Changing a nanobody against a TraR/DksA family regulator

The target is a TraR/DksA family transcriptional regulator from Alphaproteobacteria: MLDTGKLRQKFEARIAKLLESAKEIDAELREKPSPDFEENATEMEDDEVLEGLGNVALEEIGKLRIAIQRIDNGIYETCVECSEPISEARLAAVPHATKCMDCVKD

The starting nanobody, numbered sequentially: QVQLVESGGGLVQSGDSLRLSCTASGRKIRFFNMGWYRQAPGKRRELVADIDVGGETNYADSVKGRFTISRDNTKDTVYLQMNSLKPEDTAVYYCNAVHIASMQDYWGKGTQVTVSS

This is the structural model for those sequences.
């Protein structure tokens, strides 16, 4: 039986680590942030940070966000295609899997 | 701020195809997980399909094999190709975008799809 609460924390920590690495790179490349405190300025700053990530890291963040949503909705262990359980072994190897082994052959 | 505008809805016959488009303005969809939802009268809004930033797709059971979601990040547009339409597919279809860093989500106003028998 998977402890999805601990998995959720692990996924959030991994996302934060990836984002922090991007923020360090962005800070080294930029002089200073915009002085604007409107929501649009915040949105542009987030996207500028994400521009510093390679595609692999960006994709990992996206997949982890989906996995967290699935945990929050109580469907983390449920195959999106056939609704049967995704094995614990598969989720241990591929924590963001959304399909069981049979459906992933698709 | 992100604005999502859906298009491509309409009235069609059972068995027909439609292609929905959702174009974003204000931000690049490259950093968003995108999705299509639908709501029929008297029913809850339900997920139809989603596509993550890496292009991985998921579909509701009721549309698998008939619908295809895709994204074009250069046009900031996400598509839903709907084939073999059934009266049960009649609904307002909504585009959804969720930013992967902030988790802010955005919704379009929806486009009506009506499938007559």
């Amino acid at each position: 039986m998977l402890d999805t609460g601990k998995l959720r924390q692990k996924f959030e920590a991994r996302i934060a680590k990836l984002l922090e690495s991007a923020k360090e790179i962005d800070a080294e490349l930029r002089e200073k942030p915009s002085p604007d405190f409107e929501e649009n300025a915040t949105e542009m700053e987030d996207d500028e940070v994400l521009e510093g990530l390679g595609n692999v890291a960006l994709e990992e963040i996206g997949k982890l966000r989906i996995a967290i949503q699935r945990i929050d909705n109580g469907i983390y262990e449920t195959c999106v295609e056939c609704s049967e359980p995704i094995s614990e072994a598969r989720l241990a190897a591929v924590p963001h899997a959304t399909k069981c082994m049979d459906c992933v052959k698709d | 701020q992100v604005q999502l505008v859906e298009s491509g809805g309409g009235l069609v016959q059972s068995g027909d195809s439609l292609r929905l488009s959702c174009t974003a303005s204000g931000r690049k969809i490259r950093f968003f997980n995108m999705g299509w939802y639908r709501q029929a009268p008297g029913k809850r809004r339900e997920l139809v399909a989603d596509i993550d930033v890496g292009g991985e797709t998921n579909y509701a059971d009721s549309v698998k094999g008939r619908f295809t979601i895709s994204r074009d990040n250069t046009k900031d547009t996400v598509y839903l190709q709907m084939n073999s339409l059934k009266p049960e597919d009649t609904a307002v279809y909504y585009c959804n975008a969720v930013h992967i860093a902030s988790m802010q989500d955005y919704w379009g106003k929806g486009t009506q799809v009506t499938v007559s028998s």

All structures and binding effects here are predictions, so experiments might disagree.

Relative to the starting design, N33F+G54L+A101L makes the nanobody a better predicted binder. In CDR1, F33 trades a hydrogen bond to target G62's backbone for packing there and keeps touching I66. In CDR2, L54 rests against target N55 and E59, where glycine only grazed E59. In CDR3, L101 swaps target L19 for D46, keeping L50 and a hydrogen bond to R65. Added nonpolar surface probably helps, though no change is isolated. This becomes the working design.

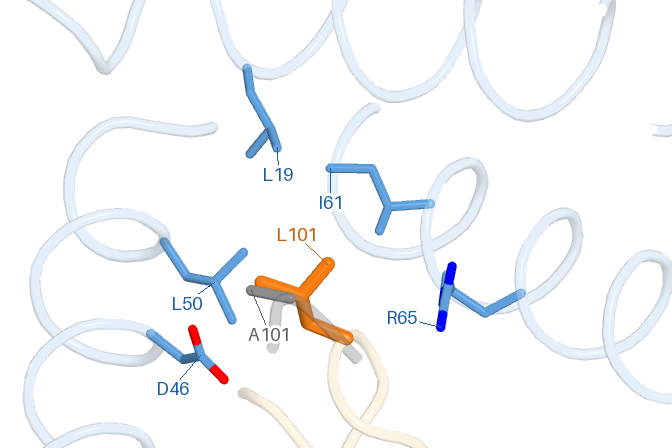
A101L near target L19, D46, L50 and R65, with the old side chain gray, the new one orange and target residues blue. The close-ups each come from a single predicted structure, whose polar contacts are dashed; the text goes by what most predictions agree on, which may be fewer bonds.

If D52N+L101G+S102A is engineered in, the target is expected to find it a far looser partner. No reliable pose emerges. N52 removes a negative charge near target E59, and S102 only brushed target D46, so my suspect is losing the leucine against D46 and L50.

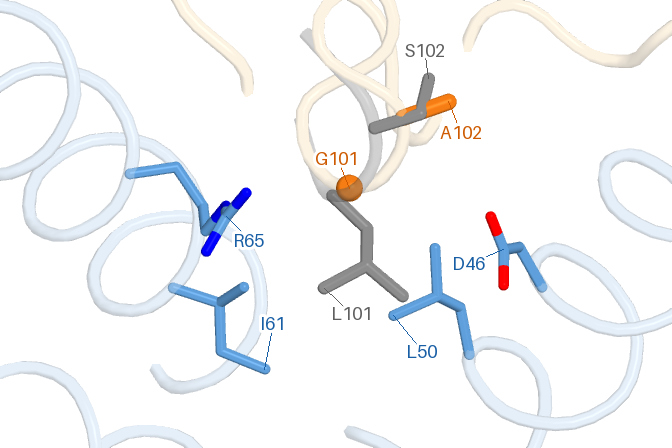
L101G and S102A, overlaid on the earlier pose, near target D46, L50 and R65.

The interface after M103L is predicted to be far less stable. This CDR3 methionine lies against target R65 and I66, and with leucine the model cannot confidently place the binder. The contacts don't explain such a drop from a conservative swap.

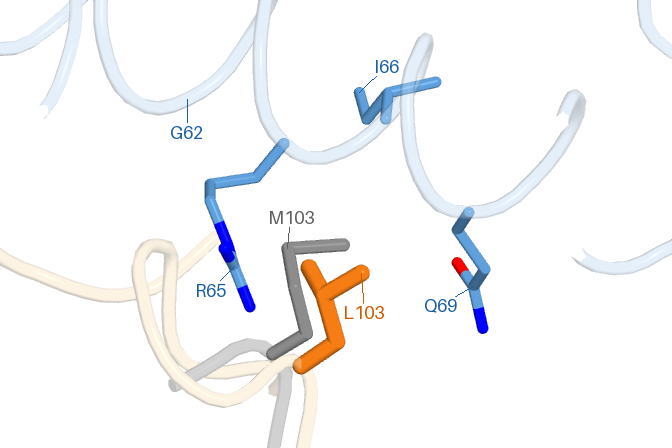
M103L near target R65, I66 and Q69.

Applied to the working design, D52Y favors predicted binding. The CDR2 aspartate sat close to target E59, acid beside acid. Tyrosine lies against E59 and K63 instead, and binder L54 gains a backbone hydrogen bond to E59. Replacing repulsion with packing likely outweighs the contacts lost elsewhere. Y52 is carried forward.

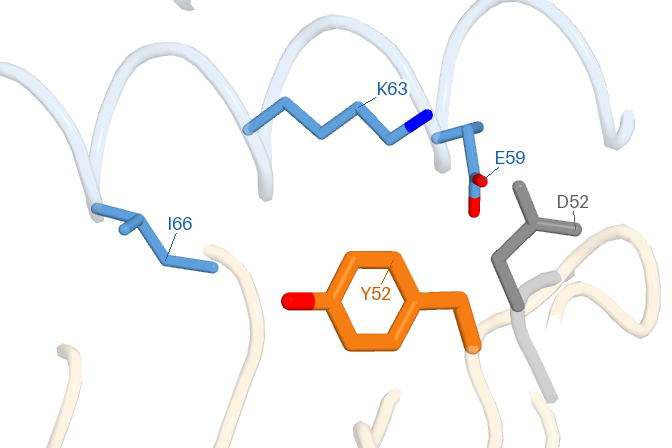
D52Y near target E59, K63 and I66.

All told, the F33Q+Y52D+L101A variant is predicted to bind much more weakly. It has no dependable pose. It gives up the ring on target G62 and I66, returns an acid near E59, and shrinks the leucine touching L19, D46 and L50. Any of these could contribute.

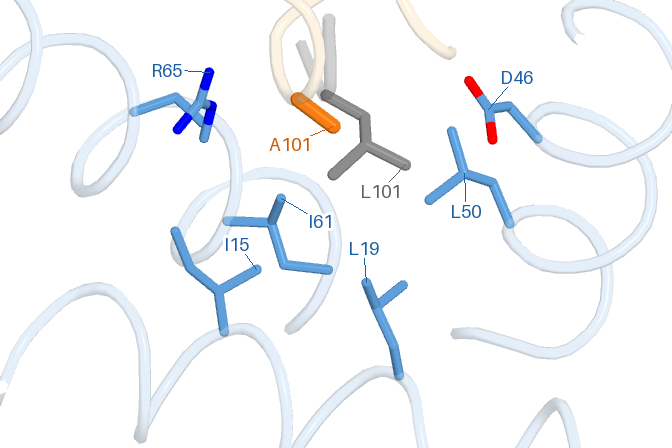
L101A, overlaid on the earlier pose, near target L19, D46 and L50.

So here's the deal with Q104R: predicted binding is about the same. The CDR3 glutamine has no lasting target contact, and arginine only skims target N40 and E43. Binder H99 and S102 pick up E43 while L101 loses target L50, perhaps an even trade. The working design keeps Q104.

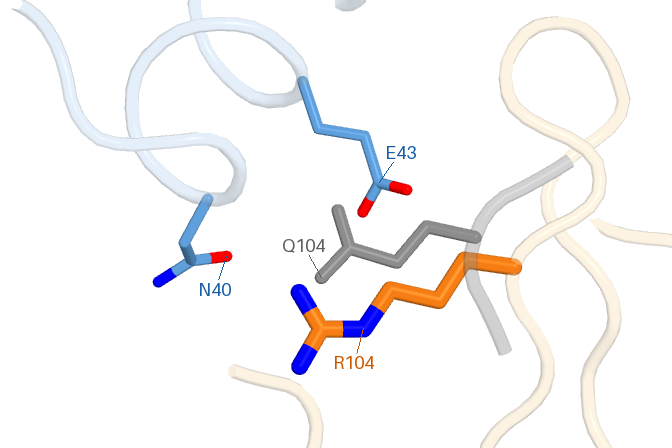
Q104R near target N40 and E43.

Compared with the working design, F33L gives a far poorer predicted binder. The pose becomes uncertain. Since glycine has no side chain, target G62 may leave a shallow surface beside I66 that a flat ring covers better than branched leucine. Still, the starting design docked with N33, so a ring isn't the only option.

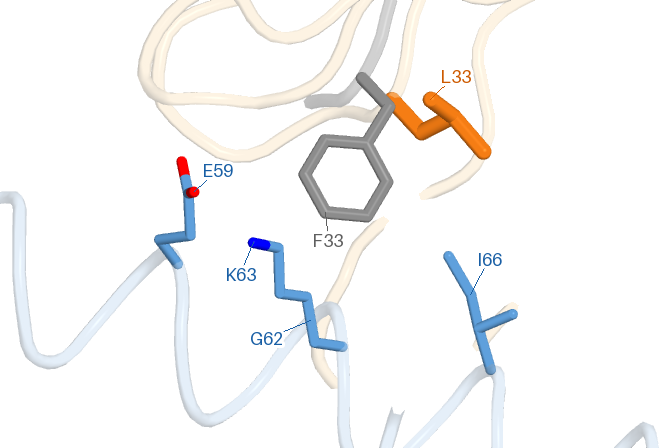
F33L near target G62, K63 and I66.

With R30F built in, the target should find the nanobody a much looser partner. This CDR1 arginine hydrogen-bonds to target N55 and the backbone of L53, and leans on L58. Phenylalanine's side chain cannot make those bonds, which may be why no convincing complex appears.

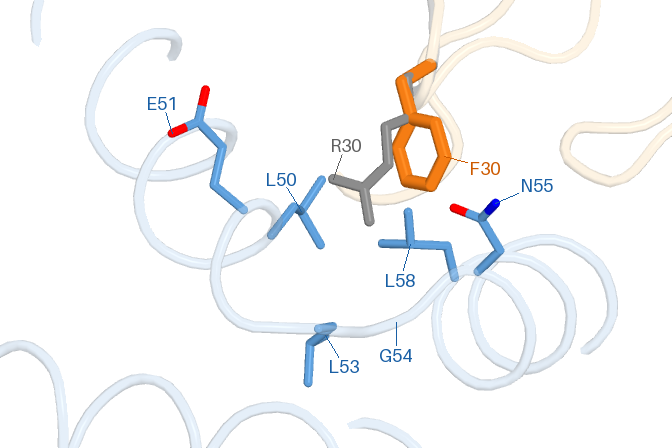
R30F, overlaid on the earlier pose, near target L53, N55 and L58.

After Y52V, the modelled interface is far less stable. Valine still touches target E59 but loses K63, and binder E56 loses its salt bridge to that lysine. Removing the acid from position 52 seems insufficient, and reaching K63 probably matters too.

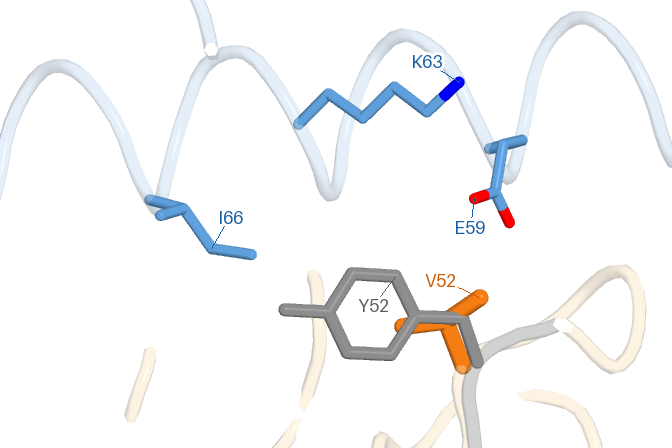
Y52V near target E59 and K63.

Applied to the working design, F33R+Y52D+L54G disfavors predicted binding. R33 keeps target I66 but loses G62, D52 again puts like charge near E59, and G54 gives up the leucine's hold on N55, V56 and E59. Binder V53 also loses its hydrogen bond to E59. A looser CDR2 is a plausible cause, though R33 may share the blame.

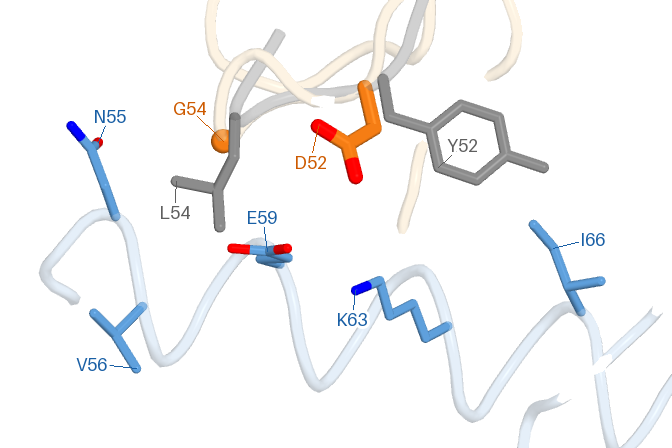
Y52D and L54G near target N55, V56, E59 and K63.

Overall, the V53Y variant binds much more weakly in the model. This CDR2 valine nestles against target N55 and E59, with its backbone hydrogen-bonded to E59. Tyrosine yields no trustworthy pose, perhaps because the ring crowds that close approach.

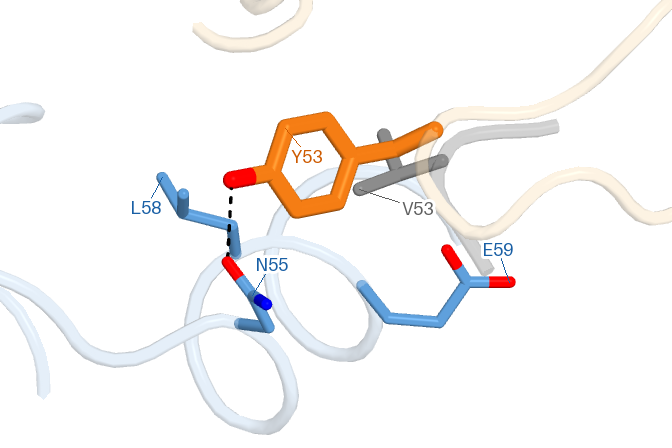
V53Y near target N55, L58 and E59.

Here's the deal with R30L+F33G+Y52Q: it is predicted to bind far worse. Gone are the arginine that bonds to target L53 and N55, the ring on G62 and I66, and the ring across E59 and K63. The model cannot settle on a complex, and the effects can't be separated.

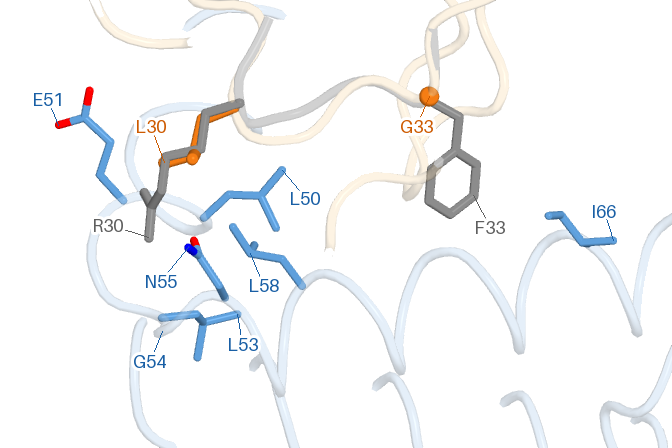
R30L and F33G, overlaid on the earlier pose, near target L53, N55, L58 and I66.

Relative to the working design, F31I+Y52N+S102Y makes a much poorer predicted binder. It also docks differently. CDR1's F31 lay across target D47, L50, E51 and L58, whereas I31 meets D46, V49 and L50. N52 has no stable contact, and Y102 finds target K23 and D26, where serine only grazed R65. The new contacts apparently fail to replace the old.

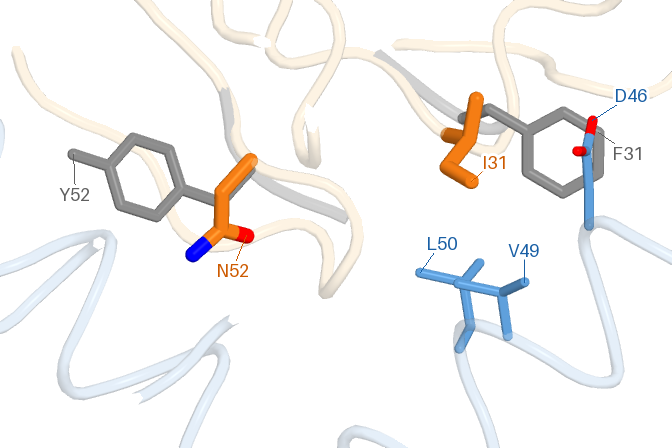
F31I and Y52N, with the old binder overlaid on the new pose, near target D46, V49 and L50.

If Y52K+M103L+Q104R is engineered in, the target is predicted to find it a tighter partner. K52 keeps packing against target E59 and K63, and its positive charge may suit E59, although no salt bridge appears. L103 adds target Q69 to R65 and I66, while R104 just brushes E43. Earlier, M103L alone fared badly and Q104R alone was neutral, so context seems to matter, and K52 can't be credited by itself. All three enter the working design.

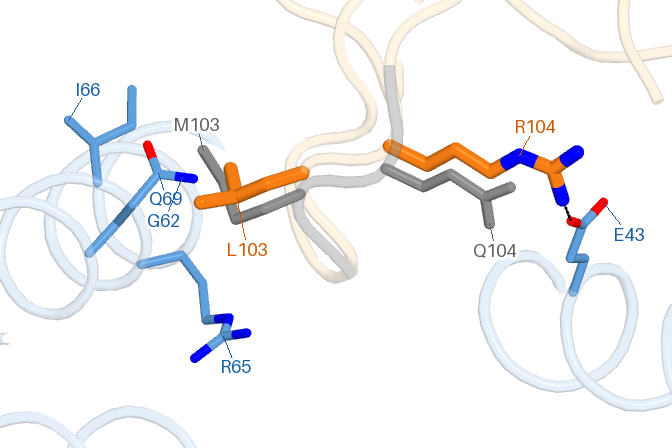
M103L and Q104R near target E43, R65, I66 and Q69.

The interface after V53H is expected to be far less stable. As with tyrosine, the binder can't be placed reliably. Both rings replace a compact valine against target N55 and E59, which suggests limited room.

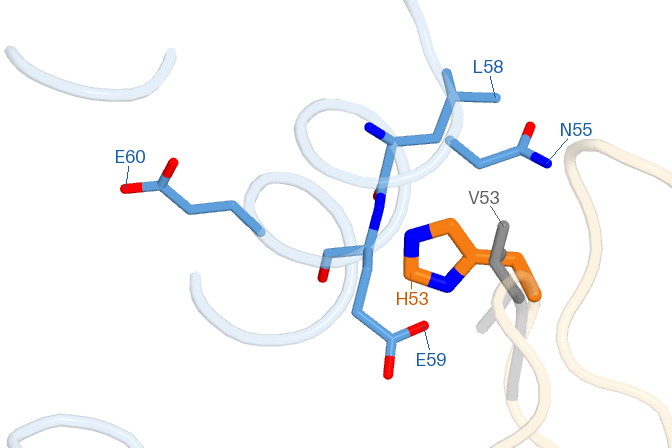
V53H, overlaid on the earlier pose, near target N55, L58 and E59.

Applied to the working design, L54P+E56W+I100N strongly disfavors predicted binding. No credible pose remains. Proline lacks a backbone NH and could upset position 54's hydrogen bond to target E59. Tryptophan removes an acid near E59, but also the salt bridge to target K63. Asparagine puts a polar group where CDR3's isoleucine covered target L50, L58 and G62. Each could hurt.

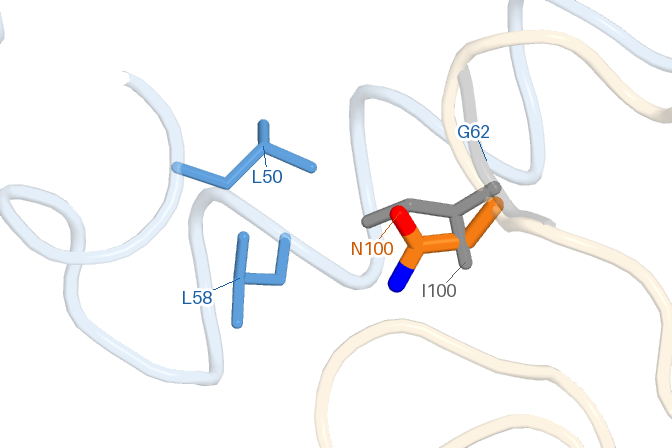
I100N, overlaid on the earlier pose, near target L50, L58 and G62.

All told, the R30N+L54R+L103S variant is computed to bind far more weakly. Its pose is unresolved. Asparagine may be too short for the bonds to target L53 and N55, arginine replaces the leucine against N55, V56 and E59, and serine offers little surface for R65, I66 and Q69. The trial doesn't reveal which matters most.

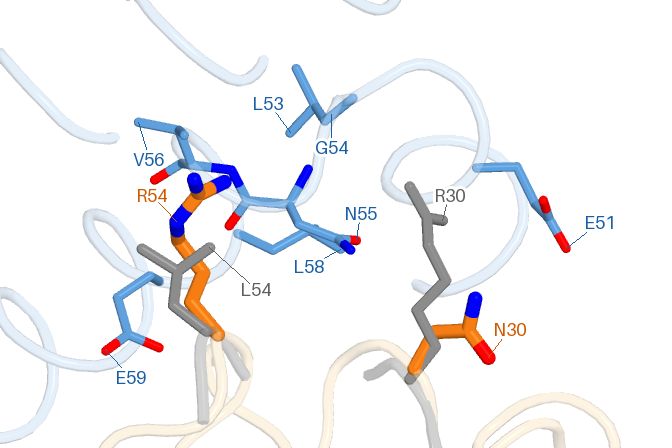
L54R and R30N, overlaid on the earlier pose, near target L53, N55, V56 and E59.

The best design carries N33F+D52K+G54L+A101L+M103L+Q104R and is predicted to bind far better than the start, with moderate confidence in its interface: QVQLVESGGGLVQSGDSLRLSCTASGRKIRFFFMGWYRQAPGKRRELVADIKVLGETNYADSVKGRFTISRDNTKDTVYLQMNSLKPEDTAVYYCNAVHILSLRDYWGKGTQVTVSS

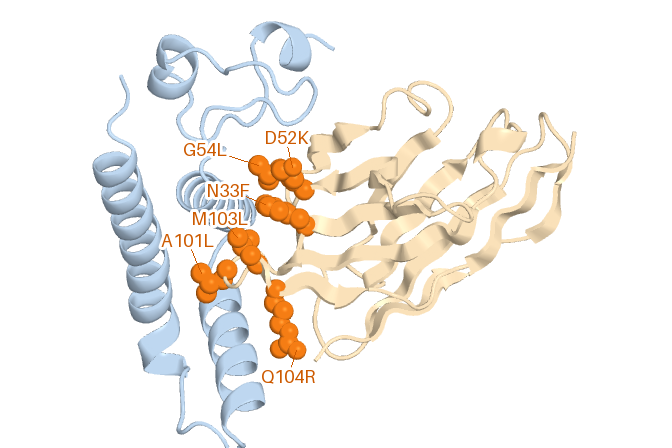
The final complex, with the target pale blue, the binder pale orange and side chains that differ from the start as orange spheres.

The predictions favor a binder that covers the target's helical surface around L50, L58, G62 and I66 with nonpolar side chains: F31, F33 and I100, flanked by leucines at 101 and 103 against target R65. Around target N55 and E59, they favor a compact V53, a leucine at 54, and a long, nonacidic tyrosine or lysine at 52 that also reaches K63.

Polar contacts complete the modelled interface. Binder R30 bonds to target L53 and N55, binder R27 and K28 meet the target's acidic E43, D47 and E51, and binder E56 pairs with target K63.

The clearest things to avoid, each tested alone, are aspartate or valine at 52, tyrosine or histidine at 53, leucine at 33 and phenylalanine at 30. Leucine at 103 is favored only alongside K52 and R104, so judge such changes in context.